# Fitting a minibinder to a DUF192 protein

The target was a DUF192 domain-containing protein from a Micrarchaeota archaeon: MIVENKRNGKKVTCEKACTPLSQIRGLMFRREVIPILFDFFRDDIHPIHSFFVPSAFYAIYISSSGEVVDKFRVVPSELHRQNSGPARYLLEIDEKRAAWFKKGDRVVLDARMENT

The starting binder had 71 residues: NDLENYEFLEEEYDPEGNLTSISLYDKKRPRLVFIFLHRTDEGTVQVVIITLSDETGEIALEDFEEYPDNQ

Folding the sequences together gives this model.
């Protein structure tokens, strides 16, 4: 899965998390923060946790229309964080690449890039 | 009897064939139950249980145990 920011042309290759098990696991037990794109299949409030994650990361919530609606830093061992407005997608990403995204940015999601 | 209250959903394995996670549905307390088994660099196995309430969406850390990896 590729997430591209239309404002600056930055692209991030992401692991997908589409099942409840993969979504709860997320960054748990990873050696480092990697980009993971969560698809919740509807615009809603989607809580997350950060137990057993390797380091701080950024949560970037994206609406079904591709708008960045929320962005915040999550430290390890937070039980409950959530978006403030409806979002279908969540990008969990490192601080360096999180700087490529701002609230209000438009993104394009492209699932086909790794078929080759 | 206790097995009647749980529906098995999914399990995951590492490349060596060791179980690393299980997900269940608890019909008695409507919630998803996730059980993670993590093998640490220090030679232990951490067992972590996380639940997600079907009623409220609340996430809870239910249990954490750590054992020597003496297999």
């Amino acid at each position: 899965m590729i997430v591209e920011n239309k404002r600056n042309g930055k692209k991030v290759t992401c692991e997908k998390a589409c099942t409840p098990l993969s979504q709860i696991r997320g960054l748990m037990f990873r050696r480092e923060v990697i980009p993971i794109l969560f698809d919740f299949f509807r615009d809603d409030i989607h809580p997350i946790h950060s137990f057993f994650v390797p380091s701080a990361f950024y949560a970037i919530y994206i609406s079904s229309s591709g708008e960045v609606v929320d962005k915040f830093r999550v430290v390890p061992s937070e039980l409950h964080r959530q978006n403030s407005g409806p979002a279908r997608y969540l990008l969990e990403i490192d601080e360096k690449r999180a700087a490529w995204f701002k609230k209000g940015d438009r993104v394009v999601l492209d699932a086909r890039m790794e078929n080759t | 009897n206790d097995l009647e209250n749980y529906e098995f959903l999914e399990e995951e394995y590492d490349p060596e064939g060791n179980l690393t996670s299980i997900s269940l549905y608890d019909k008695k307390r409507p919630r998803l139950v996730f059980i993670f088994l993590h093998r640490t660099d220090e030679g232990t196995v951490q067992v972590v249980i996380i639940t997600l309430s079907d009623e409220t969406g609340e996430i809870a850390l239910e249990d954490f145990e750590e054992y020597p990896d003496n297999q």

The target's site comprised a helix bearing Pro20, Leu21, Ile24 and Arg25, and loops bearing Met28, Phe29, Arg31, Pro47 to His49, Phe51 and Phe52. The binder faced it with five strands. All structures and binding outcomes here were computed rather than measured.

Edits always name binder residues, and each trial modified the best design so far, called the working design.

## Val48Met + Ala60Asp

Val48 packed against target Phe29 and Phe52, while Ala60 grazed target Leu79. The edits weakened predicted affinity. Met48 reached the same rings and Asp60 brushed target His80, so the contacts offered little explanation.

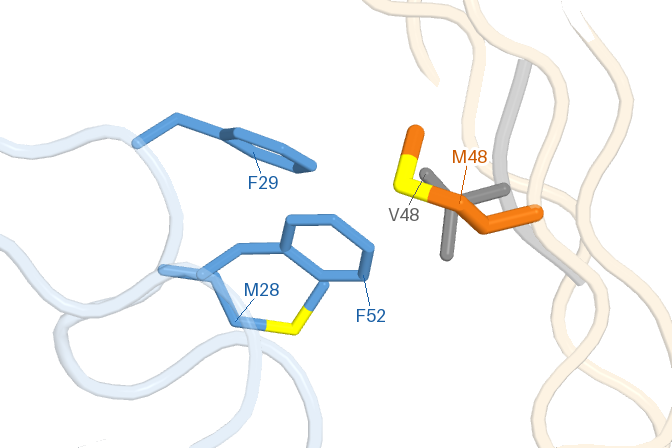
Val48Met beside target Met28, Phe29 and Phe52, with the old side chain gray, the new orange and target residues blue. Only one of the repeated predictions is pictured each time, with dashes for its possible hydrogen bonds; only those that persist from model to model count as bonds in the text.

## Gln46Lys + Phe64Leu

Gln46 skimmed target Phe29, and Phe64 rested on target Phe52. The binder ended up binding worse in the model. Lys46 made no steady contact, Leu64 kept its partner, and binder Phe36 lost target Phe29. Thinner coverage of that ring may have mattered.

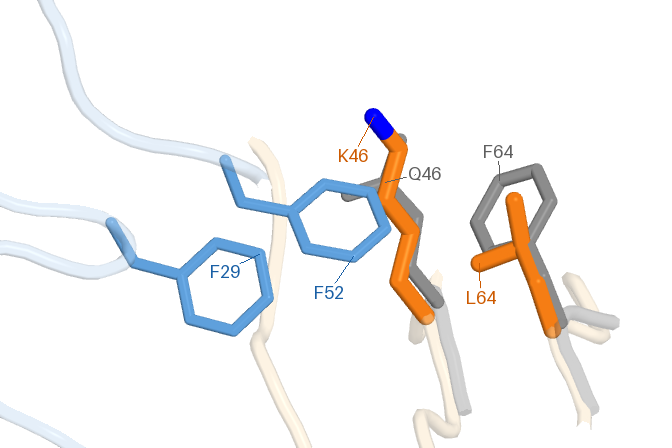
Gln46Lys + Phe64Leu with target Phe29 and Phe52.

## Phe34Val + Gly57Phe

Phe34 covered target Pro20, Leu21 and Ile24, while Gly57 barely reached target Pro47. The variant was predicted to bind far worse than the working design, and its placement was unreliable. Valine may have left the helix uncovered, or the new ring may have crowded the loop.

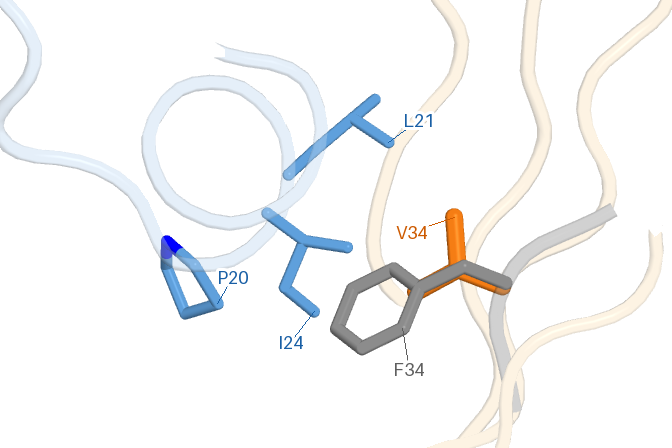
Phe34Val with target Pro20, Leu21 and Ile24.

## His38Asp + Asp41Asn

His38 lay against target Phe29, and Asp41 lightly touched target Arg31. The computed effect was strongly detrimental. Both contacts survived, but binder Ile59 lost target Ile24. A carboxylate probably suited the aromatic ring poorly, and asparagine removed a negative charge near arginine.

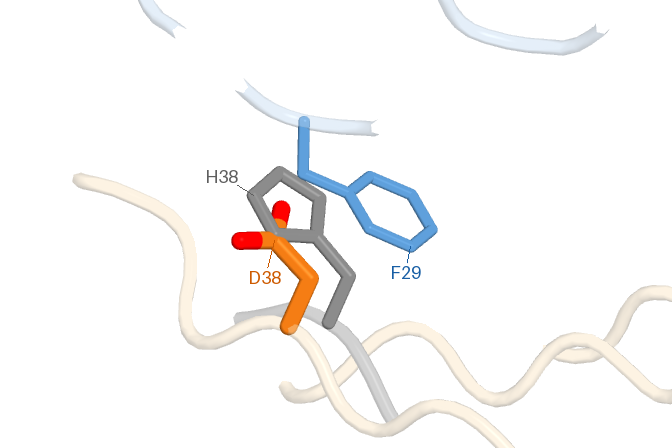
His38Asp with target Phe29.

## Phe36Asp + Leu52Tyr

Phe36 contacted target Leu21, Ile24, Arg25, Met28 and Phe29, whereas Leu52 only grazed target Ile24. The edits greatly loosened the predicted grip, and no trustworthy complex emerged. Burying a charge in this largely hydrophobic patch was a plausible cause, although the tyrosine could have contributed.

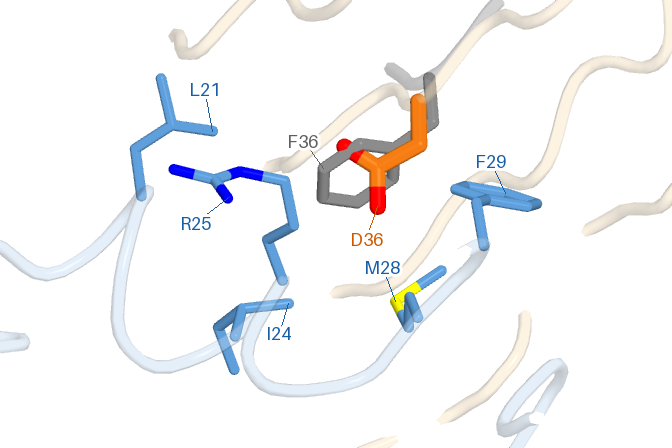
Phe36Asp, laid onto the earlier pose, with target Leu21, Ile24, Arg25, Met28 and Phe29.

## Ile59Val + Phe64Leu

Ile59 nestled against target Ile24, Ile48 and His49, and Phe64 met target Phe52. Predicted affinity fell. Leu64 retained its contact, but Val59 merely brushed target Ile24, His49 and Leu79, suggesting that it was too short to fill the space.

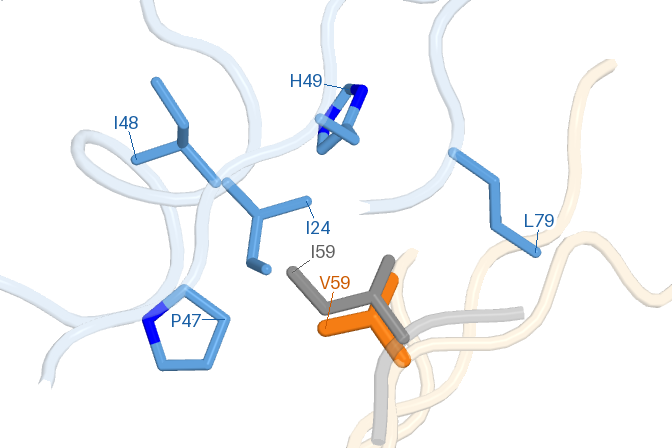
Ile59Val with target Ile24, Pro47, Ile48, His49 and Leu79.

## Leu52Phe + Phe64Asn

Leu52 sat at the edge of target Ile24, and Phe64 leaned on target Phe52. Modelled binding stayed about the same. The binder's new Phe52 grazed target Ile24 and Pro47, binder Ile59 shifted from the former to the latter, and Asn64 kept its partner. Position 64 apparently did not require a ring, unless the other edit compensated.

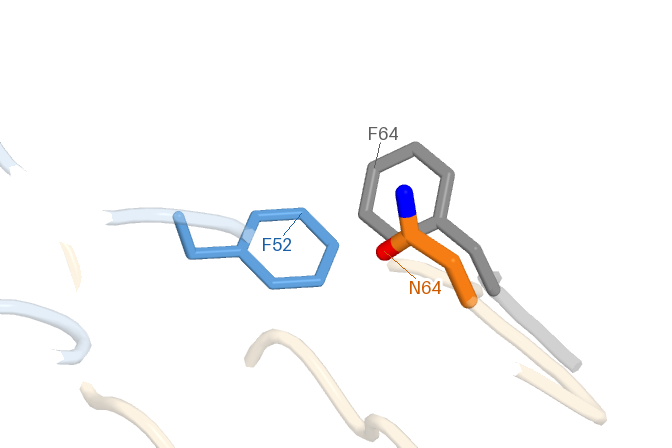
Phe64Asn with target Phe52.

## Gly57Met + Leu61Phe

Gly57 lay near target Pro47, and Leu61 packed against target Phe51. The variant was computed to bind far worse. Met57 reached target His49 and Phe61 switched to target Phe52, while binder Ile59 lost target Ile24 and Ile48, and binder Phe36 lost target Phe29. The added bulk probably displaced existing packing.

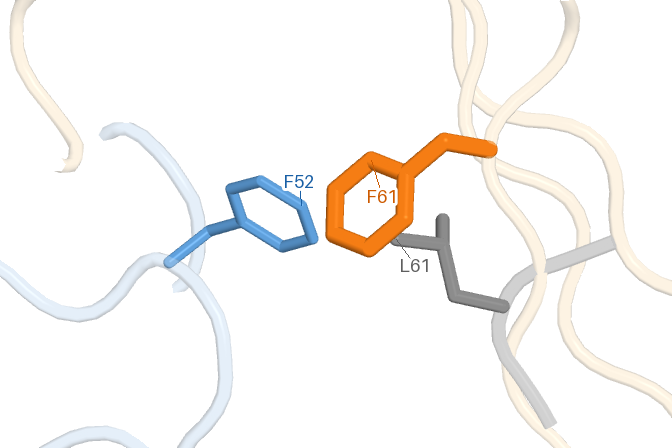
Leu61Phe with target Phe52, the old binder laid onto the new pose.

## Phe36Ile + Val48Ile

Phe36 spanned the target's helix and adjoining loop, and Val48 met target Phe29 and Phe52. The expected effect was detrimental. Ile48 preserved both contacts, but Ile36 held only target Met28, and binder Glu12 lost its salt bridge to target Arg25. Hydrophobicity alone seemed unable to replace the ring's reach.

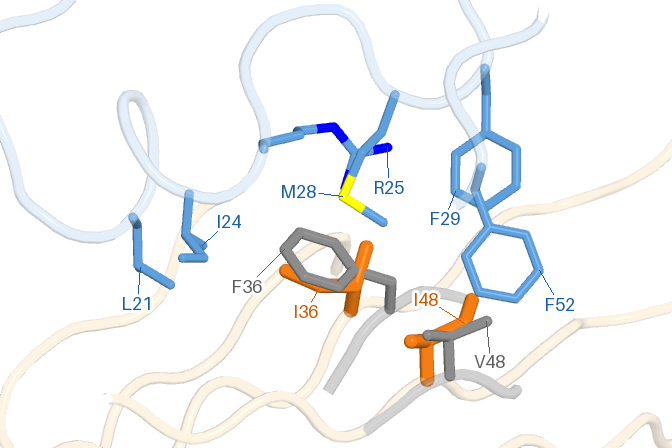
Phe36Ile + Val48Ile with target Leu21, Ile24, Arg25, Met28, Phe29 and Phe52.

## Leu37Ile + Leu52Arg

Leu37 had no steady target contact, and Leu52 skimmed target Ile24. The pair improved the predicted grip and was carried into the working design. Ile37 stayed clear of the target, and Arg52 only brushed target Pro20 and Ile24, so the contacts did not explain the gain.

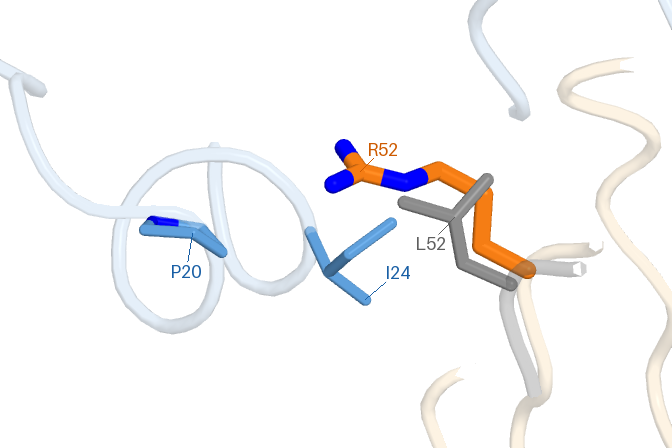
Leu52Arg with target Pro20 and Ile24.

## Leu32Phe + Asp41Glu

Leu32 grazed target Pro20, and Asp41 now formed a salt bridge with target Arg31. Predicted affinity was essentially unchanged, and the edits were not kept. Phe32 made no steady contact and binder Val48 lost target Phe29, but Glu41 preserved the bridge, suggesting that either acid could serve.

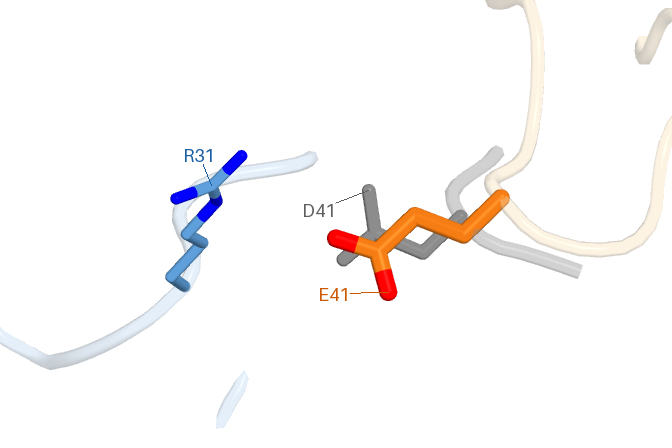
Asp41Glu with target Arg31.

## Gly17Asp + Ser21Gly

Gly17, in a loop, had no steady target contact. Ser21 packed against target Leu21 and hydrogen-bonded to target Arg25. The binder ended up binding better in the model, and both edits joined the working design.

Asp17 formed salt bridges with target Arg25 and Arg31, while Gly21 barely touched target Leu21. Binder Asp14 replaced Glu12 as a partner of target Arg25, and binder Leu19 settled against target Arg25 and Phe29. The acid probably drew the loop toward the arginines, perhaps helped by the room glycine left.

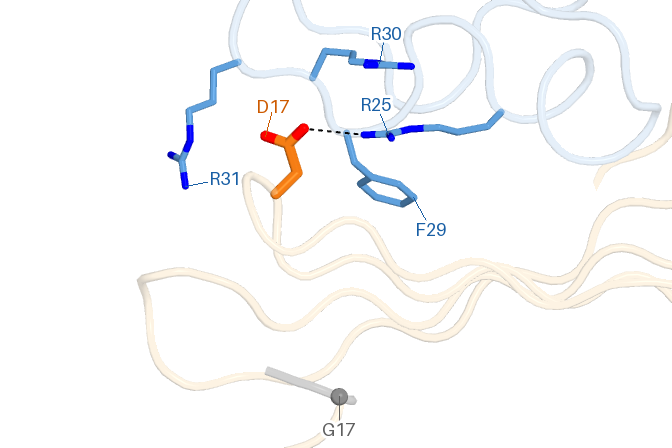
Gly17Asp with target Arg25, Phe29, Arg30 and Arg31, the old binder laid onto the new pose.

## Gly21Trp + Phe34Leu

Gly21 lay close to target Leu21, and Phe34 covered target Pro20, Leu21 and Ile24. The variant was predicted to bind far worse. Trp21 packed against target Leu21, which binder Glu12 and Phe36 both lost. Leu34 missed target Pro20, and binder Asp17 lost target Arg31, although binder Arg52 closed on target Ile24. Tryptophan may have wedged the surfaces apart while leucine covered less of the helix.

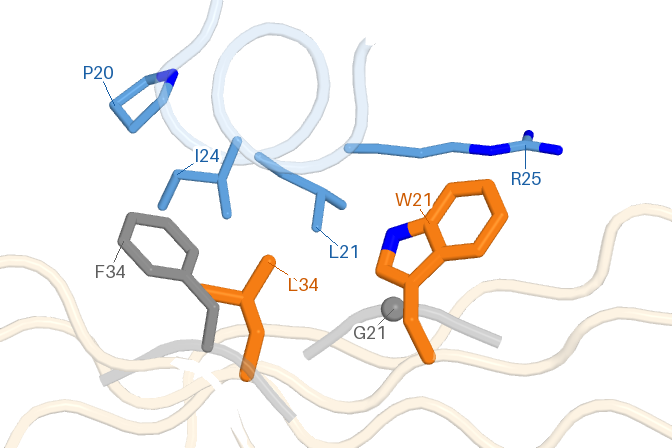
Gly21Trp + Phe34Leu with target Pro20, Leu21, Ile24 and Arg25.

## Glu16Lys + Leu61Phe

Glu16 brushed target Arg31, and Leu61 rested on target Phe51. The computed effect was detrimental. Phe61 reached target Phe51 and Phe52, while Lys16 made no steady contact. Binder Asp14 and Asp17 lost their salt bridges, and binder Glu12 and Thr20 took over at target Arg25. A positive charge plausibly pushed the loop from the arginines, though Phe61 had now featured in two setbacks.

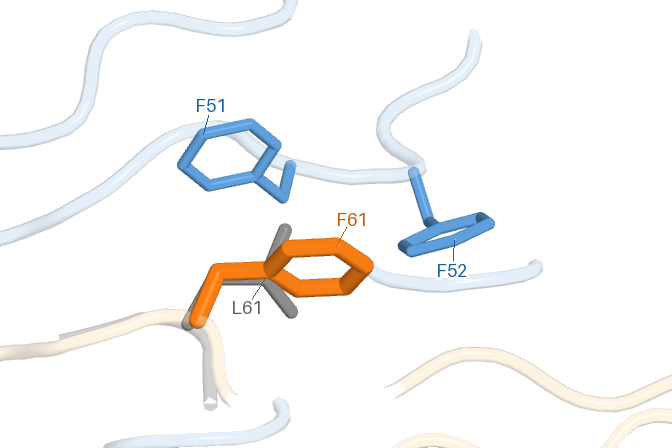
Leu61Phe with target Phe51 and Phe52.

## Ile22Val + Glu58Val

Ile22 barely reached target Leu21, and Glu58 had no steady partner. The predicted grip was about the same, and the working design stood. Each valine mirrored its predecessor's contacts, consistent with both positions being peripheral.

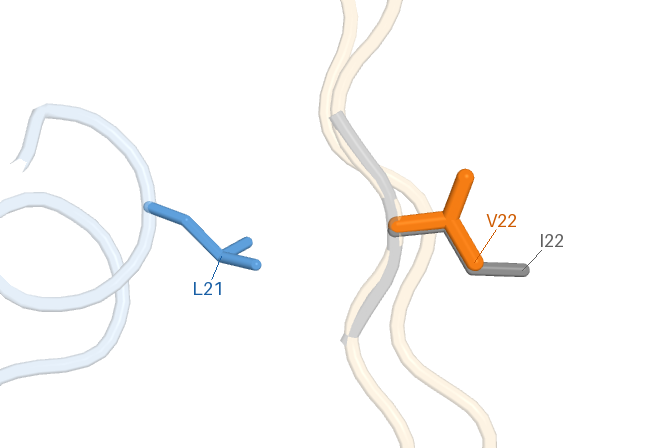
Ile22Val with target Leu21.

## Asp17Gly + Gln46Phe

Asp17 bridged target Arg25 and Arg31, while Gln46 grazed target Phe29. The edits weakened predicted affinity. Phe46 packed against that ring, but Gly17 made no steady contact. Binder Asp14 and Leu19 lost their holds, leaving target Arg25 to binder Glu12 and Thr20. This supported Asp17 as the loop's anchor, without isolating it.

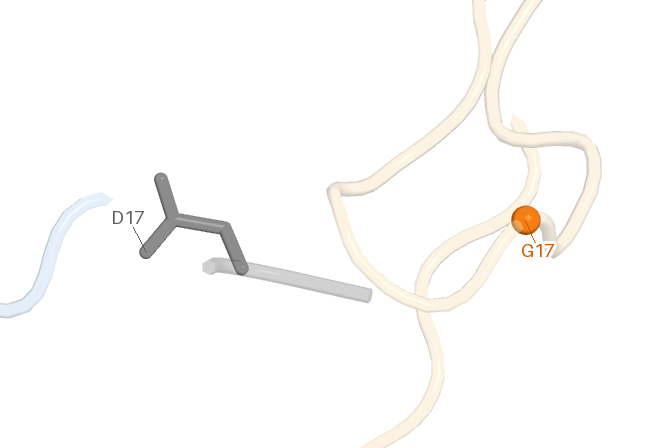
Asp17Gly, the old binder laid onto the new pose, with no target residue close enough to draw.

## What the predictions favor

The best design carried Gly17Asp + Ser21Gly + Leu37Ile + Leu52Arg: NDLENYEFLEEEYDPEDNLTGISLYDKKRPRLVFIFIHRTDEGTVQVVIITRSDETGEIALEDFEEYPDNQ

It was predicted to bind far better than the starting design, with a confidently modelled interface.

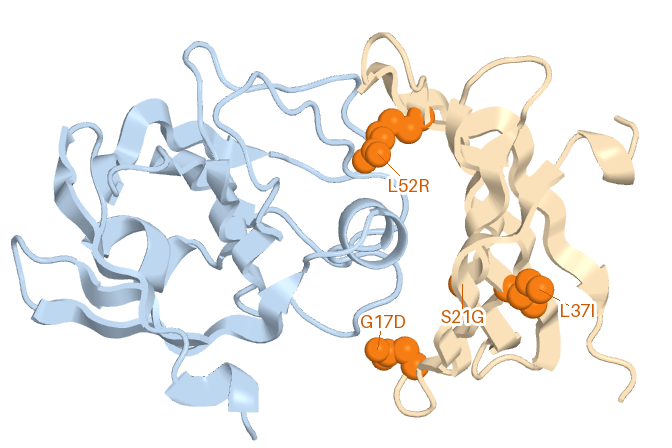
The final complex, target pale blue and binder pale orange, with changed side chains as orange spheres.

Since edits came in pairs, preferences at single positions remain inferences. The predictions favor broad aromatic side chains at binder positions 34 and 36, over the target's helix. Around them, they favor aliphatic residues of the original size: Val48 against target Phe29 and Phe52, Ile50 against target Ile24 and Met28, Ile59 against target Ile24, Ile48 and His49, and Leu61 against target Phe51. Binder Leu19 and His38 help cover target Phe29.

Target Arg25 and Arg31 appear to want acids, supplied at binder positions 14, 17 and 41. Binder Ile37 and Arg52 came with an unexplained gain. The predictions argue against bulk at binder positions 21, 57 and 61, smaller side chains at 34, 36 and 59, acids at 36 and 38, and positive charge in the loop facing the target's arginines.